Interviewer: The target is a cupin domain-containing protein from Halobacteria, possibly just one domain of it: MDGITVTTQAELEEPDRTVDVSRQVVFETEDTIMIQSRVAGGVTTRWHHNGDRHVYGYVVKGHAILEYGPTGDASIDLDAGDFVYVPPQTIRRVVNPTDEDWTIVISFIGSGPPAVSVDGPQSEVE

The starting binder is an antibody Fv, with heavy (HC) and light (LC) variable domains: VH: EVQLVQSGAEVKKPGASVKVSCKASGYTFTKHPIHWVRQAPGQGLEWIGGINAEYGVTVYRRKFQGRVTMTADTSTSTVYMELSSLRSEDTAVYYCARESVTQGFDVWGQGTLVTVSS VL: DVQVTQSPSSLSASVGDRVTITCRSSQSVSDFYGYDDLSWYLHKPGKAPQLLIYEASNRASGVPDRFSGSGSGTDFTLTISSLQPEDFATYYCMQSLSKPKTFGQGTKVEIK

This is the structural model for those sequences.
Amino acid sequence: MDGITVTTQAELEEPDRTVDVSRQVVFETEDTIMIQSRVAGGVTTRWHHNGDRHVYGYVVKGHAILEYGPTGDASIDLDAGDFVYVPPQTIRRVVNPTDEDWTIVISFIGSGPPAVSVDGPQSEVE
Amino acid sequence: EVQLVQSGAEVKKPGASVKVSCKASGYTFTKHPIHWVRQAPGQGLEWIGGINAEYGVTVYRRKFQGRVTMTADTSTSTVYMELSSLRSEDTAVYYCARESVTQGFDVWGQGTLVTVSS
Amino acid sequence: DVQVTQSPSSLSASVGDRVTITCRSSQSVSDFYGYDDLSWYLHKPGKAPQLLIYEASNRASGVPDRFSGSGSGTDFTLTISSLQPEDFATYYCMQSLSKPKTFGQGTKVEIK
Repeated sequence: MDGITVTTQAELEEPDRTVDVSRQVVFETEDTIMIQSRVAGGVTTRWHHNGDRHVYGYVVKGHAILEYGPTGDASIDLDAGDFVYVPPQTIRRVVNPTDEDWTIVISFIGSGPPAVSVDGPQSEVE
Repeated sequence: EVQLVQSGAEVKKPGASVKVSCKASGYTFTKHPIHWVRQAPGQGLEWIGGINAEYGVTVYRRKFQGRVTMTADTSTSTVYMELSSLRSEDTAVYYCARESVTQGFDVWGQGTLVTVSS
Repeated sequence: DVQVTQSPSSLSASVGDRVTITCRSSQSVSDFYGYDDLSWYLHKPGKAPQLLIYEASNRASGVPDRFSGSGSGTDFTLTISSLQPEDFATYYCMQSLSKPKTFGQGTKVEIK
């Protein structure tokens, strides 16, 4: 019976600790990319959006701040145990203000690139 | 106009410390990390570390860990870099630079010459 | 640490010449989304460095059209299509994907 697949933490490639953001692909199907993402302590990511994809996340550990809005002034805390939904075309960035990793499991649902870097919070989304 | 203005040149003896300031203006100070880069005579550019002023979080290149301290004063929009236990090879021009929202260092201070001599 | 090597170390050229500088990193500087964390800077003695190119190929604000960047992964090129008198300087590339952030050793461009 094909269908049920398990990927354990031990099977994931070790994250590169030297990069600001590292991502481990957990599953990839026709319309879904599931990753485990790590944002290192002290990091502010680039501004980016998720194109046509819907994003569903679960924070595994740590604390981060999601910044968004047309001027970049809106923010939401994202803490371990939180569930997050990001609709298509949403420009945002992540700030990890702590000295420890922030880890989130994310599913990107839809088609096209799962994330596209942009020049800032006022950028045009195509 | 976005600017970073640094403190003036310093002459120090080996074993001393130096504290260089970098005052930011023309932008929301806390929304862009500030990095420090130096250039020793006849050498290329070397990244030292950076600070996120909003949260006071720092990252330092390993060779400077334990000798460098970066701080920020948000009320004056100023970052500081203090380098201790100075040696002659620390003679360099020290630059502060603003991290762009996209990447790279898009605004630089004018540089501060630090000379370490016996 | 990621090693970044520029070539050539120096060159001489005349006003109007096409100049090409290469930058090679010891490992890929492409992130998960395929963006290259490679930037180019111009540096003149006594002045602050100036950002020319970010993300390998995007020209920074105010940088003349004669400057362009290309490449991906480990191999990158800065091109000056028609060298001007104000372009004599030392050029640096920098990778910022992996800590520590590292610069190439520099390329000095001299006008004949």

Where do they meet?

Designer: Mostly on target loops and the strands beside them. Binder residues carry HC or LC here, and numbering runs sequentially along each chain, following no antibody scheme. CDR-H2 lies against target Ile65, Val95 and Pro97, and CDR-H3 against Trp47 and Asp119. The light chain covers target Thr18 to Asp20 and the area around Arg23, and sets acidic side chains against Arg46. All these structures and the outcomes that follow, however believable, are computed rather than measured.

Interviewer: The starting design is our first parent. Its LC Lys99, in CDR-L3, has a salt bridge to target Asp20 and a backbone hydrogen bond with Thr18. Would ordering LC Lys99 to Arg be expected to give me a better binder?

Designer: Yes, a better predicted binder, and it becomes the parent. Arginine keeps both interactions and adds a hydrogen bond to the backbone of target Gly41, probably because its broad guanidinium group can serve several partners. Elsewhere, HC Val59 settles against target Gly42, while HC Thr102 and LC Tyr35 lose contacts.

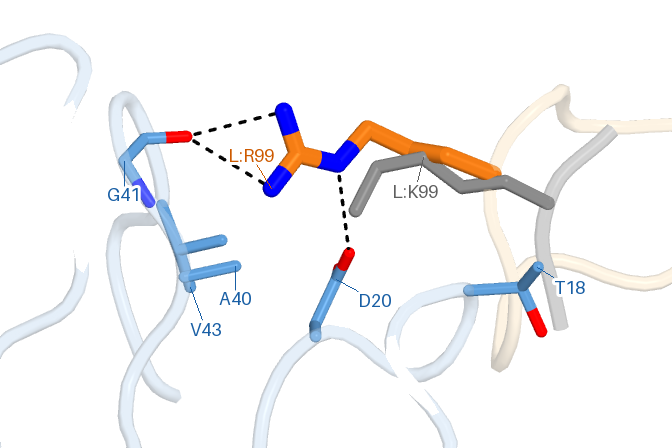
LC Lys99 (gray) to Arg (orange), with target Thr18, Asp20 and Gly41 in blue. Throughout, dashed lines are the polar contacts of just the one model drawn; the description keeps to bonds found in a majority of the models.

Interviewer: HC Asn52, in CDR-H2, hydrogen-bonds to target Thr44. Is the HC Asn52 to Ser candidate predicted to bind more poorly than the parent?

Designer: Yes, far more poorly, and the model cannot place it reliably. Serine may be too short to reach target Thr44.

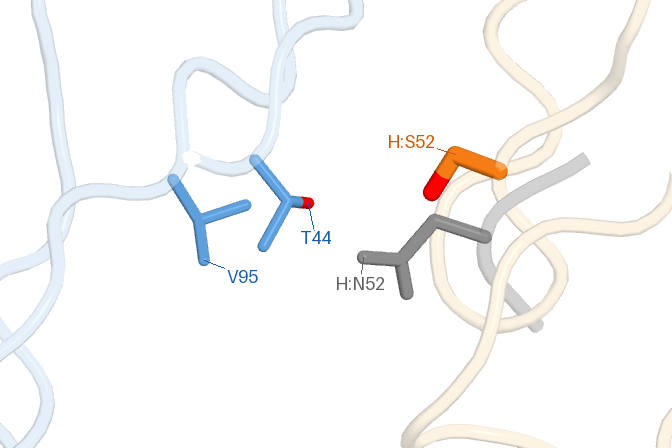
HC Asn52 to Ser, with target Thr44 and Val95.

Interviewer: Consider HC Tyr55 to Trp, in the same loop. The tyrosine rests on target Ile65, Glu67, Val95 and Pro97 and hydrogen-bonds to Glu67. Does the replacement raise, lower or preserve predicted binding?

Designer: It lowers it sharply. Tryptophan still covers the hydrophobic residues but loses target Glu67, and HC Val59 comes off Gly42. A larger ring apparently cannot make up for tyrosine's fit and hydroxyl.

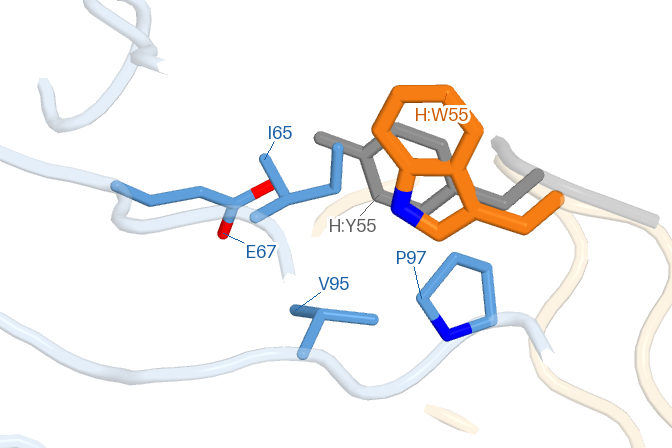
HC Tyr55 to Trp, with target Ile65, Glu67, Val95 and Pro97.

Interviewer: HC Val59, also in CDR-H2, leans on target Gly42. Should I expect a better binder from HC Val59 to Ser?

Designer: No, a worse one is predicted. Serine makes no lasting contact with the target. Glycine has no side chain to offer, so the binder probably needs some bulk here to reach it.

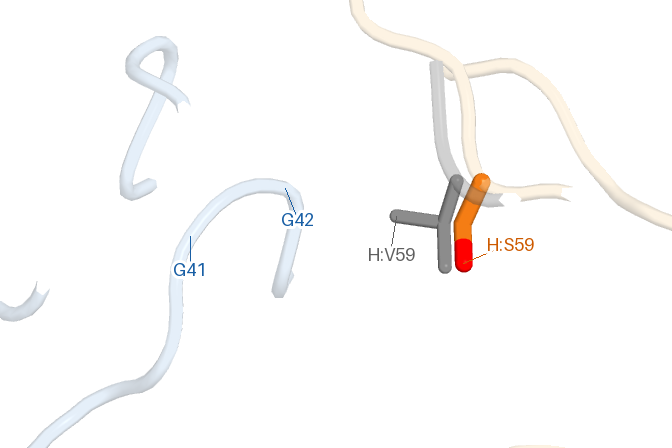
HC Val59 to Ser, with target Gly41 and Gly42.

Interviewer: In CDR-L3, LC Ser98 sits against target Thr18. Is LC Ser98 to Glu a poorer binder in the model?

Designer: Yes, much poorer. No dependable structure emerges, so the reason is a guess: a longer, charged side chain may fit badly beside a target loop that carries Asp16 and Asp20.

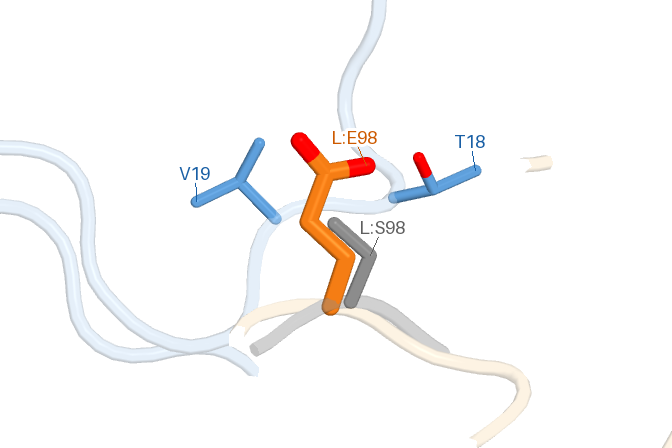
LC Ser98 to Glu, with target Thr18 and Val19.

Interviewer: Take HC Lys31 to Ser, in CDR-H1. In the parent, the lysine hydrogen-bonds to the backbone of target Gly72, and its own backbone bonds to Arg93. Does predicted binding rise, fall or hold?

Designer: It falls. Serine only grazes target Arg93, and the Gly72 bond is gone. Lysine's reach likely matters, and its charge may suit the nearby target Glu67 and Asp73.

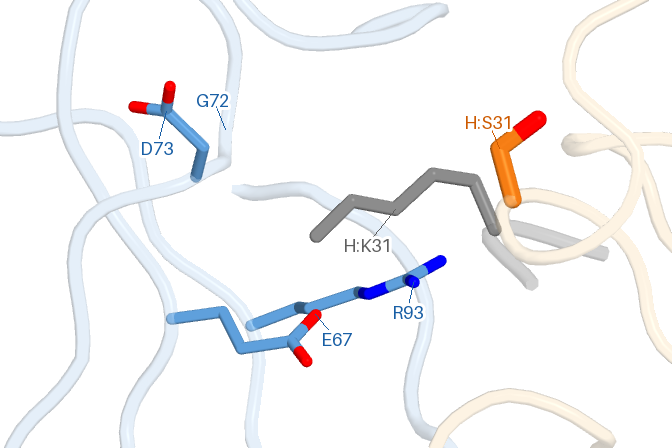
HC Lys31 to Ser, with target Glu67, Gly72, Asp73 and Arg93.

Interviewer: HC Val57, in CDR-H2, touches target Gly42 and Pro97. Would HC Val57 to Thr give me a better predicted binder?

Designer: No, a worse one. Threonine keeps target Gly42 but trades packing against Pro97 for a hydrogen bond to its backbone. HC Thr102 regains target Asp119, while LC Ser98 loses Thr18. Since valine and threonine are alike in shape, this spot seems to prefer a nonpolar surface.

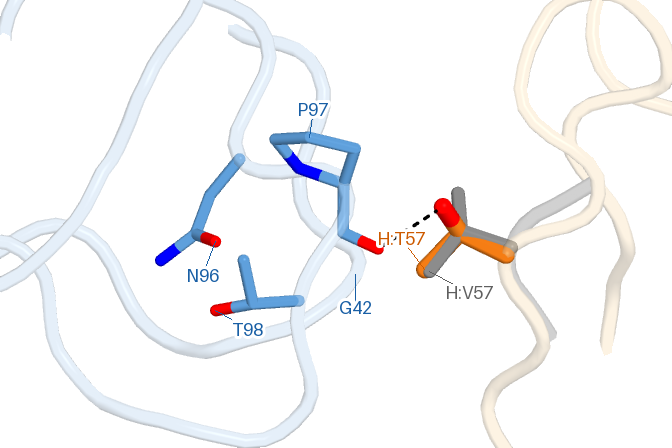
HC Val57 to Thr, with target Gly42 and Pro97.

Interviewer: HC Val101, in CDR-H3, lies against target Trp47 and Asp119. Is HC Val101 to Asp predicted to be a poorer binder than the parent?

Designer: No, a far better one, and this candidate is the new parent. Aspartate keeps those neighbors, reaches target Gly120, and hydrogen-bonds with Trp47 both through its side chain and backbone to backbone. HC Pro33 and HC Gln103 pick up target Thr44 and LC Phe32 meets Val25, though LC Asp31 loses its salt bridge to Arg46. The loop plausibly seats more closely, outweighing the cost of an acid near target Asp119.

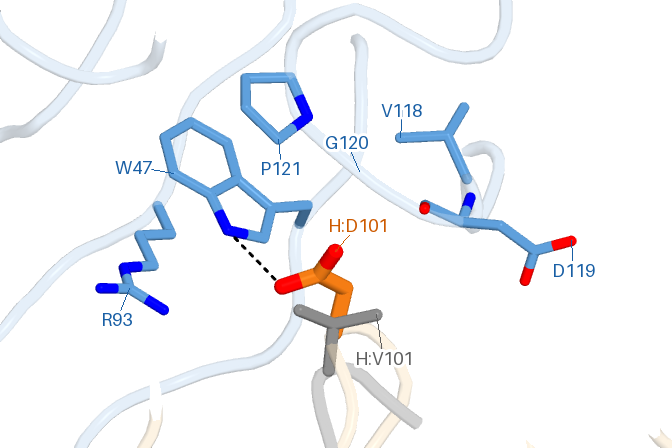
HC Val101 to Asp, with target Trp47, Arg93, Asp119 and Gly120.

Interviewer: Consider HC Tyr55 to Ile. In this parent the tyrosine covers target Ile65, Val95 and Pro97 and still bonds to Glu67. Is computed binding raised, lowered or preserved?

Designer: Greatly lowered, with no trustworthy placement. Isoleucine is hydrophobic but has neither ring nor hydroxyl. Together with the tryptophan result, that suggests the patch favors tyrosine specifically.

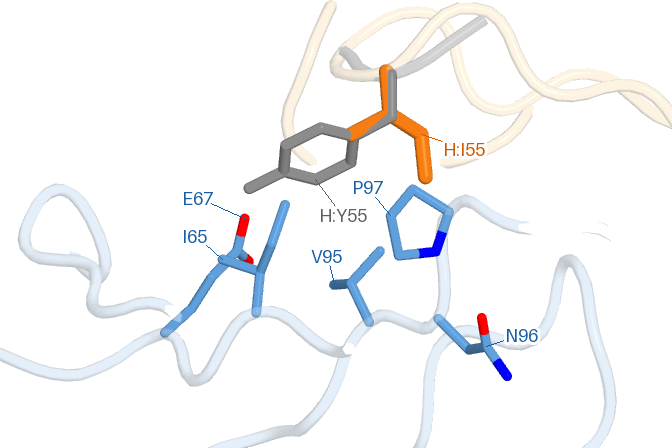
HC Tyr55 to Ile, with target Ile65, Glu67, Val95 and Pro97.

Interviewer: LC Phe32, in CDR-L1, nestles against target Arg23, Val25, Ile33 and Ile35. Would ordering LC Phe32 to Lys be expected to improve on the parent?

Designer: No, predicted binding is far worse, and the bound arrangement is uncertain. A positive charge probably sits poorly on these largely hydrophobic strands, especially beside target Arg23.

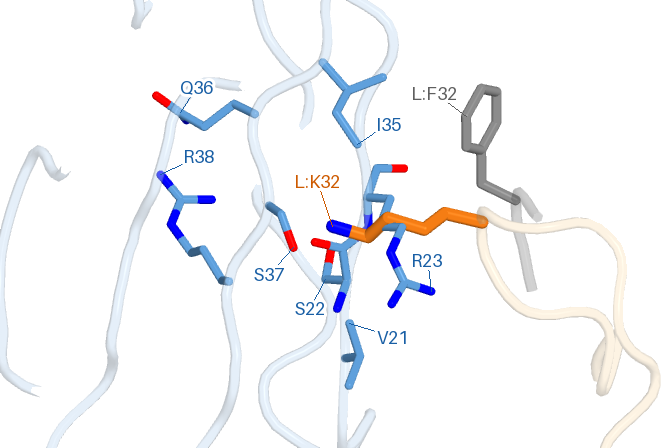
LC Phe32 to Lys, laid onto the parent's pose, with target Val21, Arg23 and Ile35.

Interviewer: Back to HC Val57, still against target Gly42 and Pro97. Is HC Val57 to Gln a poorer predicted binder?

Designer: Yes, poorer. Yet glutamine keeps both contacts and adds hydrogen bonds to target Asp99 and the backbone of Thr98, so the contacts don't explain it. As with threonine, stripping water from a polar group may cost more than the new bonds return.

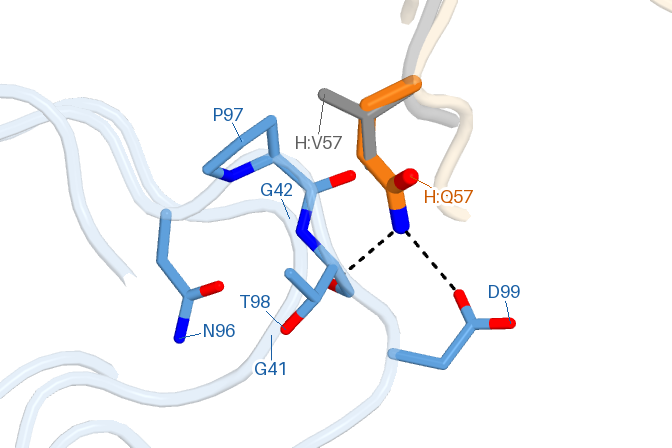
HC Val57 to Gln, with target Gly42, Pro97, Thr98 and Asp99.

Interviewer: Take LC Arg99 to Asp. The arginine pairs with target Asp20 and bonds to the backbones of Thr18 and Gly41. Does modelled binding go up, go down or stay level?

Designer: It goes far down, and the candidate has no reliable bound structure. Lysine and arginine both form the salt bridge, whereas aspartate would likely repel target Asp20.

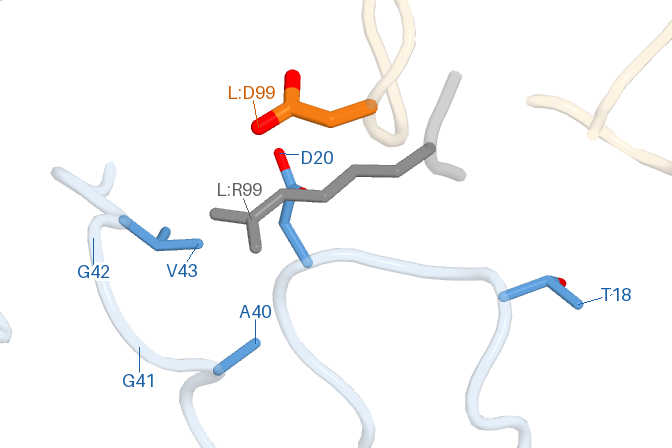
LC Arg99 to Asp, with target Thr18, Asp20 and Gly41.

Interviewer: HC Val59 still rests on target Gly42. Would HC Val59 to Thr give me a better predicted binder?

Designer: No, a roughly equivalent one, so the parent keeps valine. Threonine just brushes target Gly41 and Gly42, and LC Arg99 adds packing against Asp20. Given that serine fares worse, valine's branched shape may matter more here than its nonpolar character.

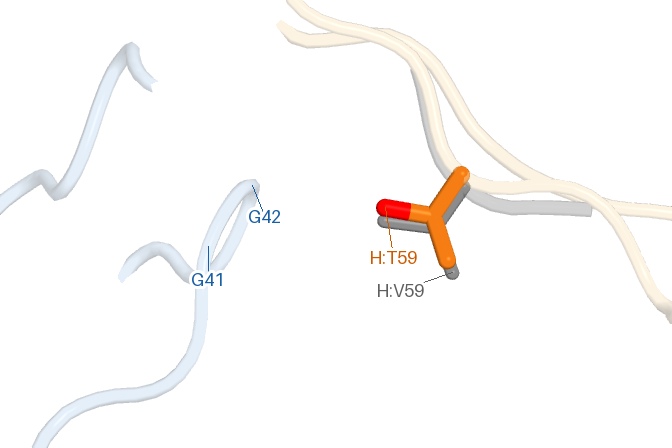
HC Val59 to Thr, with target Gly41 and Gly42.

Interviewer: HC Thr102, in CDR-H3, makes only glancing contact with target Arg46, Ser117, Val118 and Asp119. Is HC Thr102 to Arg expected to bind more poorly?

Designer: No, it is predicted to bind better, and it is carried forward. Arginine lies along target Ser117, Val118 and Asp119, hydrogen-bonding to Ser117's side chain and backbone. HC Asp101 exchanges its side-chain bond to target Trp47 for one to the Gly120 backbone and comes close to the like charge of Asp119. HC Gln103 loses its bond to target Thr44, and LC Tyr35 leaves Arg46. Arginine's length probably engages a loop that threonine hardly reaches, and its charge may ease the crowding of acids.

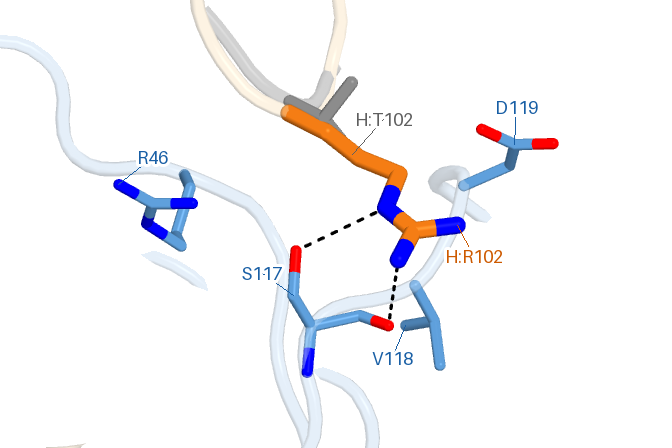
HC Thr102 to Arg, with target Arg46, Ser117, Val118 and Asp119.

Interviewer: Which candidate ranks best overall?

Designer: The one combining LC Lys99 to Arg, HC Val101 to Asp and HC Thr102 to Arg. It is predicted to bind far better than the start, with a confidently modelled interface: VH: EVQLVQSGAEVKKPGASVKVSCKASGYTFTKHPIHWVRQAPGQGLEWIGGINAEYGVTVYRRKFQGRVTMTADTSTSTVYMELSSLRSEDTAVYYCARESDRQGFDVWGQGTLVTVSS VL: DVQVTQSPSSLSASVGDRVTITCRSSQSVSDFYGYDDLSWYLHKPGKAPQLLIYEASNRASGVPDRFSGSGSGTDFTLTISSLQPEDFATYYCMQSLSRPKTFGQGTKVEIK

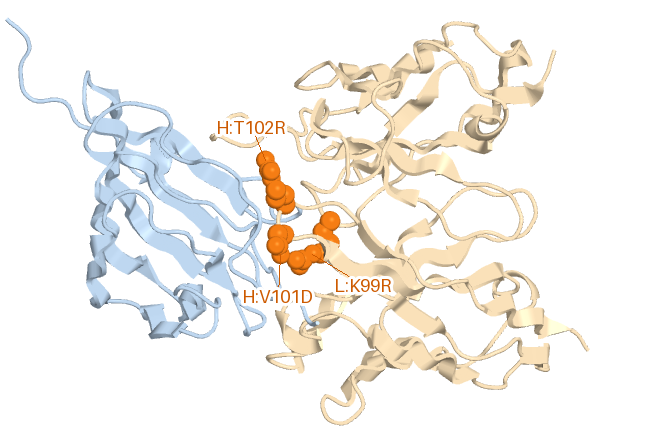
The whole final complex, with the target pale blue, the binder pale orange and the side chains that differ from the start as orange spheres.

Interviewer: So what does this target want from a binder?

Designer: The predictions favor aromatic rings on its hydrophobic patches: tyrosine at HC 55, bonding to target Glu67, and phenylalanine at LC 32. On its loops they favor aspartate at HC 101 beside target Trp47, arginine at HC 102 along Ser117 to Asp119, and arginine at LC 99 against Asp20. They also favor keeping HC Asn52, a long HC Lys31, a nonpolar HC Val57, a small LC Ser98, and valine or threonine at HC 59. LC Tyr33 on target Arg23, and LC Asp37 and LC Glu55 on Arg46, belong to the modelled interface too, though no replacement tests them.

The predictions argue against acids at LC 98 and LC 99, lysine in place of LC Phe32, tryptophan or isoleucine at HC 55, and shrinking contact residues to serine. They also disfavor polar replacements at HC 57, even ones that add hydrogen bonds.